# Side-chain replacements in an antibody against an anti-anti-sigma factor

The target is an anti-anti-sigma factor from Betaproteobacteria, or possibly one domain of it. Its site combines largely hydrophobic helix surfaces with loops bearing an exposed phenylalanine and acidic side chains. The binder is an antibody Fv. Every complex here is modelled, and every binding outcome is a prediction drawn from those models, not a measurement.

Target sequence: MPVSEKTRDGGKVLCINGGMTIFEAVELREQLSAALTAAPERLAVDLSGVEEIDTAGTQLLIALKRQAAKEGKALEYCLHSAAVLGVIDLLNLAGALGDPVLVASAG

Starting design: VH: EVQLVQSGAEVKKPGESLRISCKGSGYNFTDGEMEWVRQMPGKGLEWMGDIIPEYGVTTYSPSFQGHVTISADKSISTAYLQWSSLKASDTAMYYCARLKYNRYEMGAYWGQGTLVTVSS VL: DIVMTQTPLSLPVTPGEPASISCKSSQSLEYKSNGINMLTWYLQKPGQSPQLLIYWASNRASGVPDRFSGSGSGTDFTLKISRVEAEDVGVYYCQNGKGIIYTFGQGTKLEIK

A model of the two together, with the target as the first chain:
Amino acid sequence: MPVSEKTRDGGKVLCINGGMTIFEAVELREQLSAALTAAPERLAVDLSGVEEIDTAGTQLLIALKRQAAKEGKALEYCLHSAAVLGVIDLLNLAGALGDPVLVASAG
Amino acid sequence: EVQLVQSGAEVKKPGESLRISCKGSGYNFTDGEMEWVRQMPGKGLEWMGDIIPEYGVTTYSPSFQGHVTISADKSISTAYLQWSSLKASDTAMYYCARLKYNRYEMGAYWGQGTLVTVSS
Amino acid sequence: DIVMTQTPLSLPVTPGEPASISCKSSQSLEYKSNGINMLTWYLQKPGQSPQLLIYWASNRASGVPDRFSGSGSGTDFTLKISRVEAEDVGVYYCQNGKGIIYTFGQGTKLEIK
Repeated sequence: MPVSEKTRDGGKVLCINGGMTIFEAVELREQLSAALTAAPERLAVDLSGVEEIDTAGTQLLIALKRQAAKEGKALEYCLHSAAVLGVIDLLNLAGALGDPVLVASAG
Repeated sequence: EVQLVQSGAEVKKPGESLRISCKGSGYNFTDGEMEWVRQMPGKGLEWMGDIIPEYGVTTYSPSFQGHVTISADKSISTAYLQWSSLKASDTAMYYCARLKYNRYEMGAYWGQGTLVTVSS
Repeated sequence: DIVMTQTPLSLPVTPGEPASISCKSSQSLEYKSNGINMLTWYLQKPGQSPQLLIYWASNRASGVPDRFSGSGSGTDFTLKISRVEAEDVGVYYCQNGKGIIYTFGQGTKLEIK
């Protein structure tokens, strides 16, 4: 399940499509962590394409925010799928992630 | 080798506090999650909740929300299950468990259990 | 929240005969992205911690004899023992592994009659 790119307001946005589960987590972590390290000041990640998420995917979202803080970079989760919103609600994570929670229009 | 070693059996009175522990070794403790499972005498397994130790993220079964606290100290690779005021109905065996995955297989590692007895 | 329902709850068997345990979930345990059903079977022998038997509905864990098999998908799952042996006595549990809340079934106590 690939990470893809799009442009928004002249900046790069990484899009995650498909699963953020234990089955994708290692590869997603490698790709997203590297992208965050390579970013000069900021990285935006669009989660509207995330169809399935489990504890491993949730852990990854939090780990990337921690990495961004350690590297002095701004990481934004700019859209959220229904699956991601469900996890955020259940775990009361909206404050911990620090982004506005925006419902993706039908993907 | 992955090992989960739990703290010893406890005998307590209602109203007392208690914290039991589960120390992990043989793996990166901050990689993944630790689960807690209750088994009341003569009863089945009940999933209580889990914690992602790296970030302190917890999930509780609705049956246990507000009744226990799950926590971890990643500096000593230890997860905890805690009550602020024990009840007789908390008498049970408590297990910690960690699941290990890759894309080809899964393994499961369980602690030996901690028997908690709460009686007046 | 996913409810896991096992039947039967008690299963007396004669050694050498087959046994079958049903587990039904209130929601599909299948991840669409890879087709994997997140259903786990455990055996808890008397006086012991649970031990993994079957993961992802049908995969035997390391060291588990081939007389144990798991099948099913979606919401309906079955554990079969082709020839029950005395060492198979204990309580069998299914568990949901999908999402973030991992509910157990009630357990099926397998006994020698």

Binder residues carry the prefix H: for the heavy chain or L: for the light chain, and target residues have none. Numbering runs sequentially along each chain. Each trial modifies the current lead, the best design up to that point.

## Trial 1: L:S33L + L:M38A

Is the L:S33L + L:M38A variant predicted to retain less affinity than the starting design? Yes, it retains less.

In CDR-L1, L:Ser33 hydrogen-bonds to Glu24 and Glu52, and L:Met38 rests against Phe23. Leucine gives up those bonds and lies against Gly18, while alanine loses touch with the target. New contacts elsewhere, including a hydrogen bond from L:Tyr31 to Asp54, apparently do not compensate. Either replacement could be responsible.

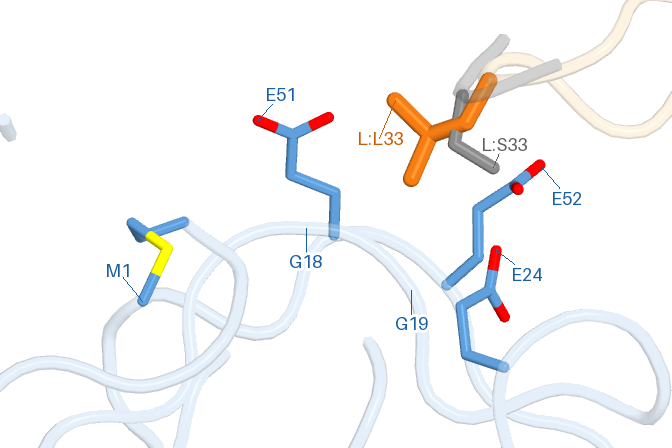
L:S33L near Gly18, Glu24 and Glu52, with the old side chain gray, the new one orange and target residues blue. Only one of the repeated predictions is pictured each time, with dashes for its possible hydrogen bonds; a bond that most other predictions lack is treated as absent in the text.

## Trial 2: L:Y102A

Would L:Y102A be worth keeping? No, predicted binding declines sharply.

L:Tyr102 in CDR-L3 hydrogen-bonds to Thr55. With alanine, the model finds no reliable placement for the binder. Both hydroxyl and ring are gone, so the loss may involve support for neighbouring loops as well as the bond.

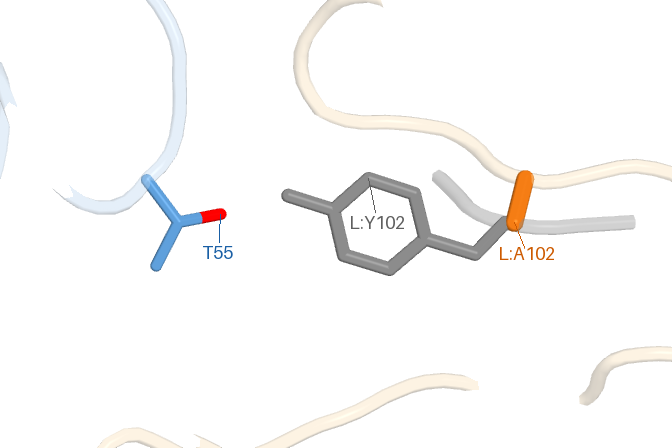
L:Y102A beside Thr55.

## Trial 3: L:I36V + L:G97T

If we introduce L:I36V + L:G97T, does predicted binding go down? No, it goes up, and this variant becomes the current lead.

The smaller valine keeps isoleucine's contact with Phe23, and neither residue at L:97 in CDR-L3 steadily touches the target. H:Arg103 now also meets Phe23. The loops may settle better around that ring, but neither replacement can be credited alone.

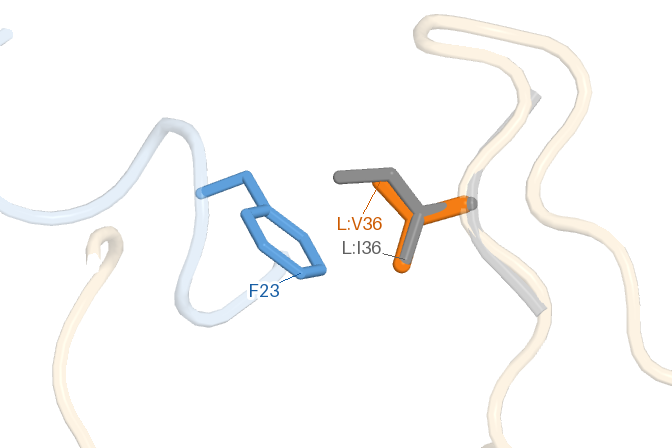
L:I36V beside Phe23.

## Trial 4: H:G32M + H:N102I

Is the H:G32M + H:N102I variant expected to retain less affinity than the current lead? Yes, it retains less.

H:Gly32 in CDR-H1 grazes Gln59, and H:Asn102 in CDR-H3 grazes Ile22. Neither hydrophobic replacement finds a lasting partner. H:Arg103 also loses its packing with Phe23 and a salt bridge to Glu27, suggesting that CDR-H3 is disturbed.

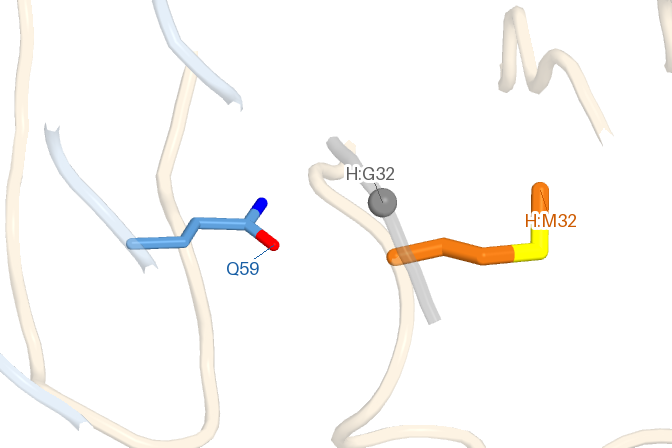
H:G32M near Gln59.

## Trial 5: L:N34S

Would L:N34S be worth adopting? Yes, predicted binding improves, and the replacement joins the current lead.

Asparagine and serine both lie against Phe23. Two interactions seen in the starting design return: the H:Glu54 salt bridge to Arg66 and the L:Ser33 hydrogen bond to Glu52. A smaller side chain may let CDR-L1 sit more comfortably.

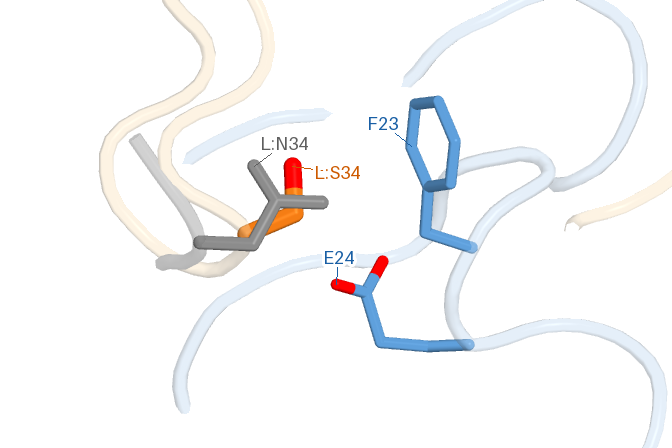
L:N34S near Phe23 and Glu24.

## Trial 6: H:G56D + H:Y101F

Does modelled binding go down with H:G56D + H:Y101F? Yes, it drops.

Position H:56 in CDR-H2 has no stable target contact either way. In CDR-H3, H:Tyr101 packs against Ile22, whereas phenylalanine only brushes Ile22 and Phe23. H:Asn102 gains contact with Ile22, H:Tyr104 with Val26 and L:Tyr31 with Asp54, but the salt bridge to Arg66 disappears. The two replacements' effects cannot be separated here.

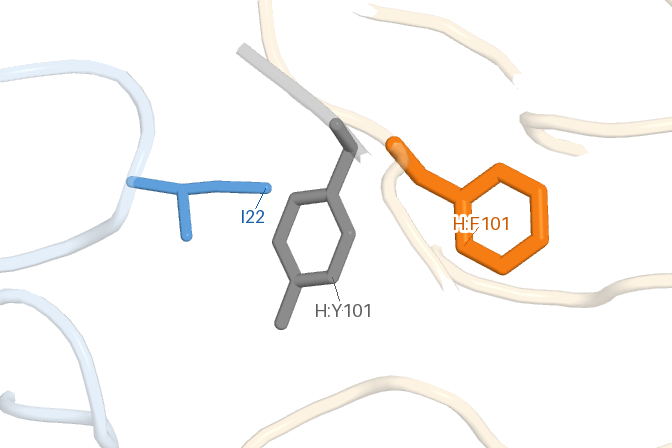
H:Y101F beside Ile22.

## Trial 7: L:I101L

Is the L:I101L variant predicted to retain less affinity? No, it retains about the same, and the current lead stands.

Both isomers pack against Leu90 from CDR-L3. This hydrophobic contact seems indifferent to where the side chain branches.

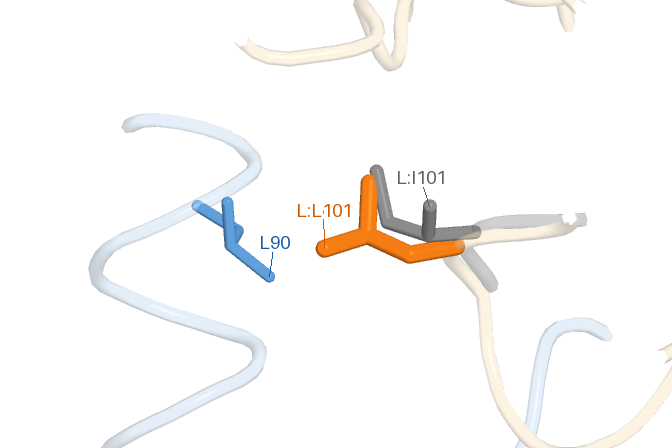
L:I101L beside Leu90.

## Trial 8: H:E54D + L:M38L

Would H:E54D + L:M38L be worth keeping? No, computed binding declines steeply.

Aspartate preserves the salt bridge to Arg66 and adds a backbone hydrogen bond with it. Leucine, like methionine, contacts Phe23. These contacts do not explain the loss. A shorter acid or a branched leucine might strain the fit.

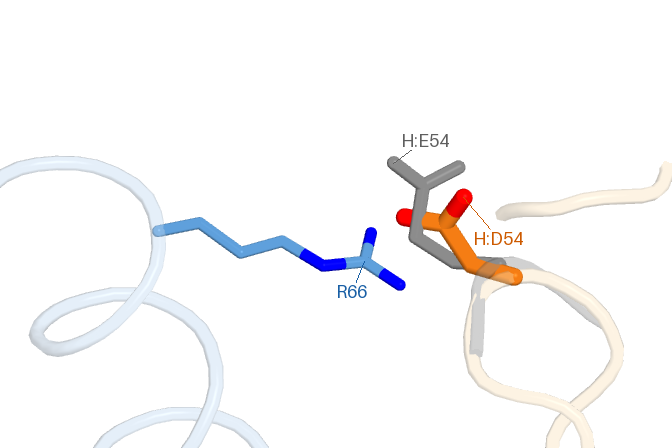
H:E54D beside Arg66.

## Trial 9: H:Y101F

If we introduce H:Y101F alone, does predicted binding go down? Yes, it drops.

Firm packing against Ile22 again becomes a glancing touch, and H:Glu54 loses Arg66. New contacts from H:Thr59 to Leu90, H:Asn102 to Ile22 and H:Arg103 to the Phe23 backbone do not make up for it. The tyrosine hydroxyl shows no hydrogen bond to the target, but it may help position the ring.

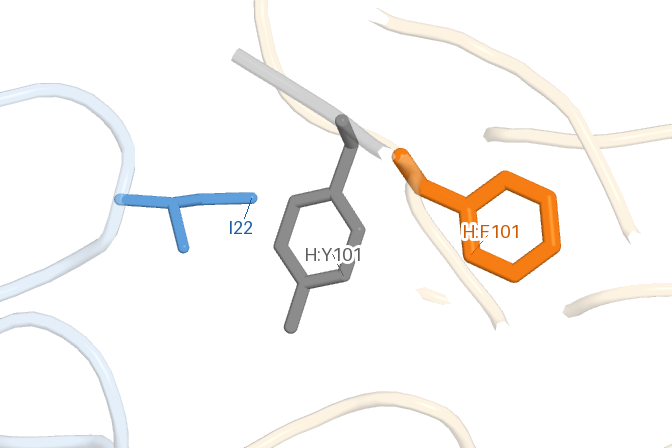
H:Y101F, made alone, beside Ile22.

## Trial 10: H:Y101F + L:Y31R + L:G99I + L:I101V

Is the H:Y101F + L:Y31R + L:G99I + L:I101V variant expected to retain less affinity? Yes, far less.

In the current lead, L:Tyr31 lies across Thr21, Phe23 and Glu52, while L:Gly99 skims Ile53, Asp54 and Thr55. The other two positions cover Ile22 and Leu90. The variant yields no dependable pose, so its contacts cannot be read. H:Y101F is already unfavourable alone, and the others may compound it.

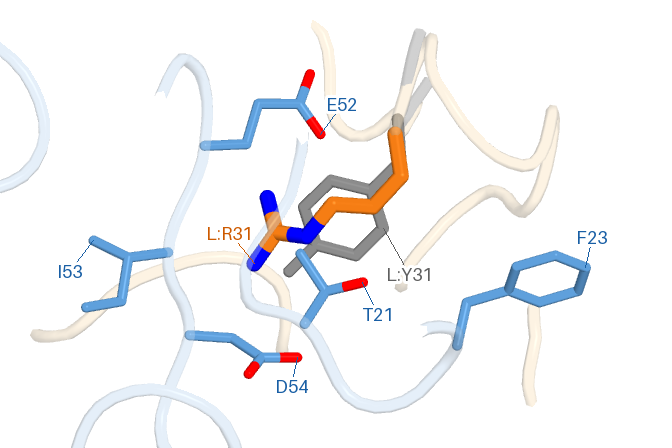
L:Y31R near Thr21, Phe23, Glu52 and Asp54.

## Trial 11: L:Y31R + L:G99S

Would L:Y31R + L:G99S be worth adopting? No, predicted binding declines greatly.

Arginine keeps contact with Thr21 and Phe23 and forms a salt bridge with Asp54, but it leaves Glu52, as does the L:Ser33 hydrogen bond. Serine at L:99 loses glycine's light contacts. The new charge pair seems a poor trade for an aromatic ring, a flexible glycine, or both.

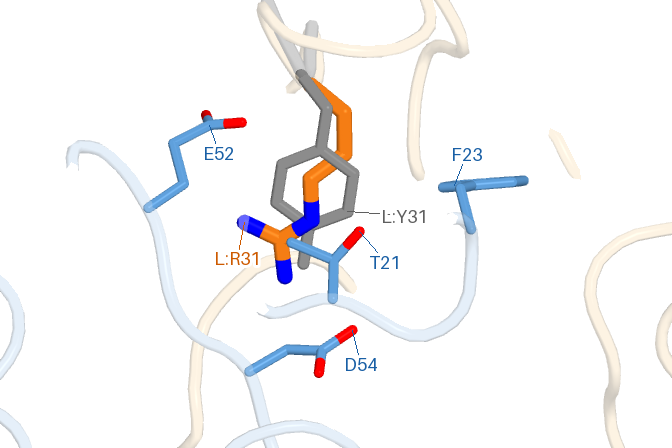
L:Y31R among Thr21, Phe23, Glu52 and Asp54.

## Trial 12: H:M34I + H:T59V + H:N102T + L:I101L

Does computed binding go down with H:M34I + H:T59V + H:N102T + L:I101L? No, it goes up, and all four enter the current lead.

The partners are unchanged: H:34 stays off the target, H:59 meets Leu91, H:102 grazes Ile22 and L:101 meets Leu90. Valine swaps threonine's hydroxyl for a methyl, which plausibly suits Leu91. L:I101L made little difference alone, pointing toward the heavy-chain replacements without singling one out.

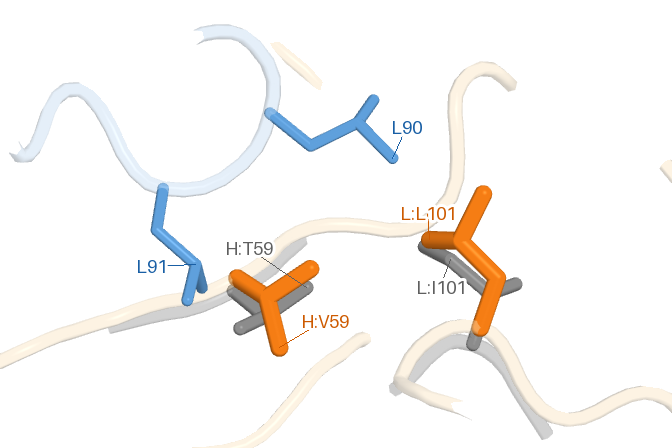
H:T59V and L:I101L beside Leu90 and Leu91.

## Trial 13: H:Y55F + H:V59T + L:Y31H + L:G99R

Is the H:Y55F + H:V59T + L:Y31H + L:G99R variant predicted to retain less affinity? Yes, much less.

H:Tyr55 in CDR-H2 spans Gln59, Ile62, Ala63 and Arg66. The variant removes its hydroxyl, restores a polar group beside Leu91, shrinks the ring by Phe23 and puts a long side chain where glycine skirts Asp54. No trustworthy complex emerges, leaving the cause unresolved.

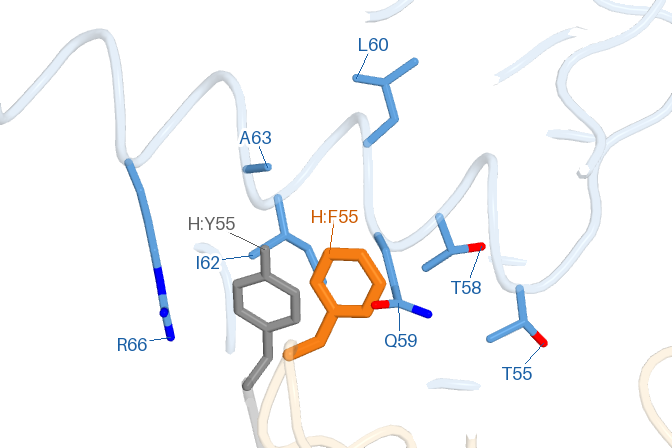
H:Y55F, with the variant laid onto the earlier design's pose, near Gln59, Ile62, Ala63 and Arg66.

## Trial 14: H:T102D + H:R103Q + L:Y31H + L:G99S

Would H:T102D + H:R103Q + L:Y31H + L:G99S be worth keeping? No, modelled binding declines sharply.

Aspartate still only grazes Ile22. Glutamine keeps Phe23 but loses Val26 and the Glu27 salt bridge. Histidine keeps Thr21 and Phe23 but not Glu52, and serine brushes only Thr55. L:Tyr102 regains its bond to Thr55, while H:Glu33 loses its packing there and L:Ser33 loses its bond to Glu52. The interface thins in several places, which may together explain the fall.

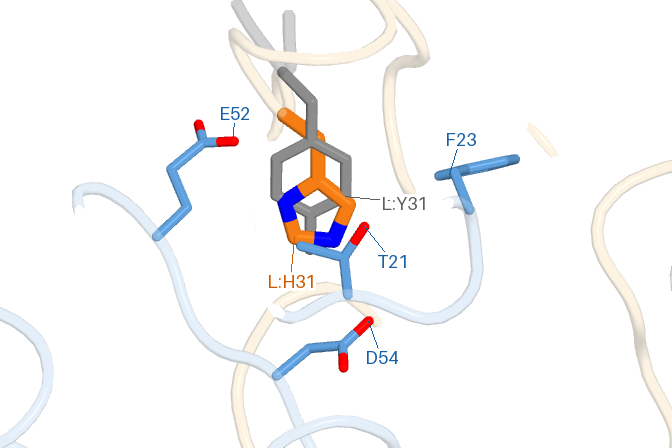
L:Y31H near Thr21, Phe23, Glu52 and Asp54.

## Trial 15: H:R103E

If we introduce H:R103E, does predicted binding go down? No, it holds roughly steady, and the current lead is kept.

Glutamate still packs against Phe23 but gives up Val26 and the salt bridge to Glu27. Since even charge reversal is tolerated, that bridge probably contributes little, and its loss is unlikely to explain trial 4 or 14 by itself.

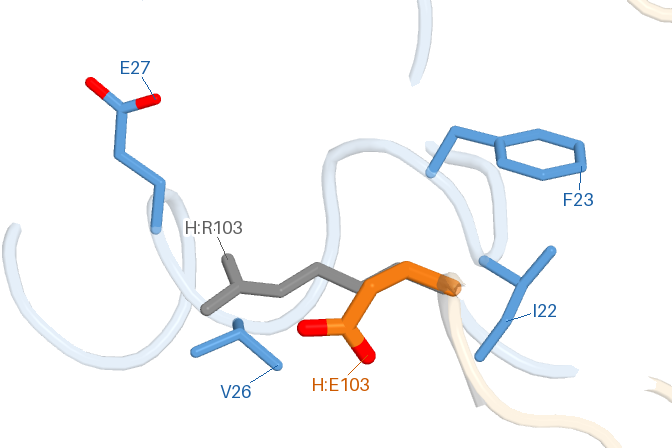
H:R103E near Phe23, Val26 and Glu27.

## Trial 16: H:Y101F

Is H:Y101F expected to leave the current lead with less affinity? Yes, far less.

Phenylalanine again only skims Ile22 and Phe23, and H:Arg103 loses its bridge to Glu27. Added contacts from L:Tyr31 to Asp54 and L:Ile100 to Thr55 do not rescue it. Looser packing at Ile22 accompanies this replacement wherever a pose can be read, though it does not explain why the penalty is larger here.

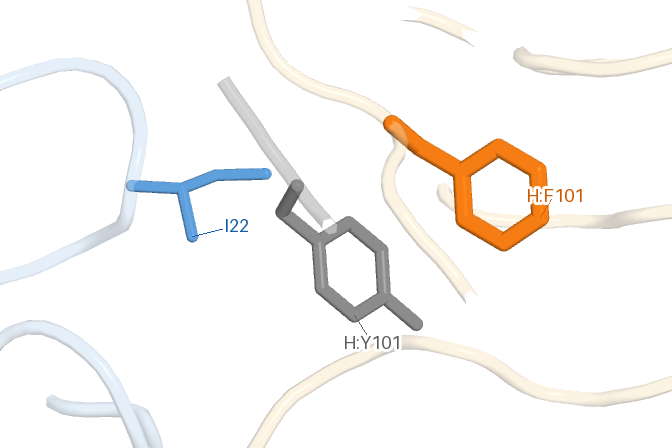
H:Y101F beside Ile22.

## The resulting design

The best design comes from trial 12. It carries H:M34I + H:T59V + H:N102T + L:N34S + L:I36V + L:G97T + L:I101L and is predicted to bind far better than the start, with a confidently modelled interface.

Final design: VH: EVQLVQSGAEVKKPGESLRISCKGSGYNFTDGEIEWVRQMPGKGLEWMGDIIPEYGVTVYSPSFQGHVTISADKSISTAYLQWSSLKASDTAMYYCARLKYTRYEMGAYWGQGTLVTVSS VL: DIVMTQTPLSLPVTPGEPASISCKSSQSLEYKSSGVNMLTWYLQKPGQSPQLLIYWASNRASGVPDRFSGSGSGTDFTLKISRVEAEDVGVYYCQNTKGILYTFGQGTKLEIK

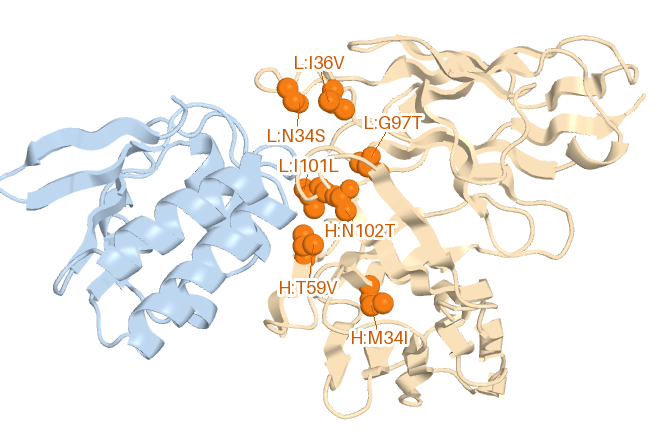
The whole final complex, with the target pale blue, the binder pale orange and side chains that differ from the start as orange spheres.

## What this target wants from a binder

The predictions favour enclosing Phe23 with L:Tyr31, L:Met38, L:Trp56 and the compact L:Ser34 and L:Val36, while L:Ser33 hydrogen-bonds to Glu24 and Glu52. The patch of Val87, Leu90, Leu91 and Leu93 suits aliphatic side chains: L:Ile100, H:Val57, H:Val59 and either leucine or isoleucine at L:101. H:Tyr55 covers Ile62 and its neighbours, H:Glu54 pairs with Arg66, and H:Glu33 and H:Ile52 meet Thr55.

The models favour keeping tyrosine at H:101 against Ile22, and also at L:102, even though its bond to Thr55 comes and goes. They argue against phenylalanine at the former and alanine at the latter. Replacing L:Tyr31 and L:Gly99 is also disfavoured, although they were only ever changed together. Charge at H:103 appears negotiable, and an extra salt bridge or hydrogen bond is no guarantee of better predicted binding.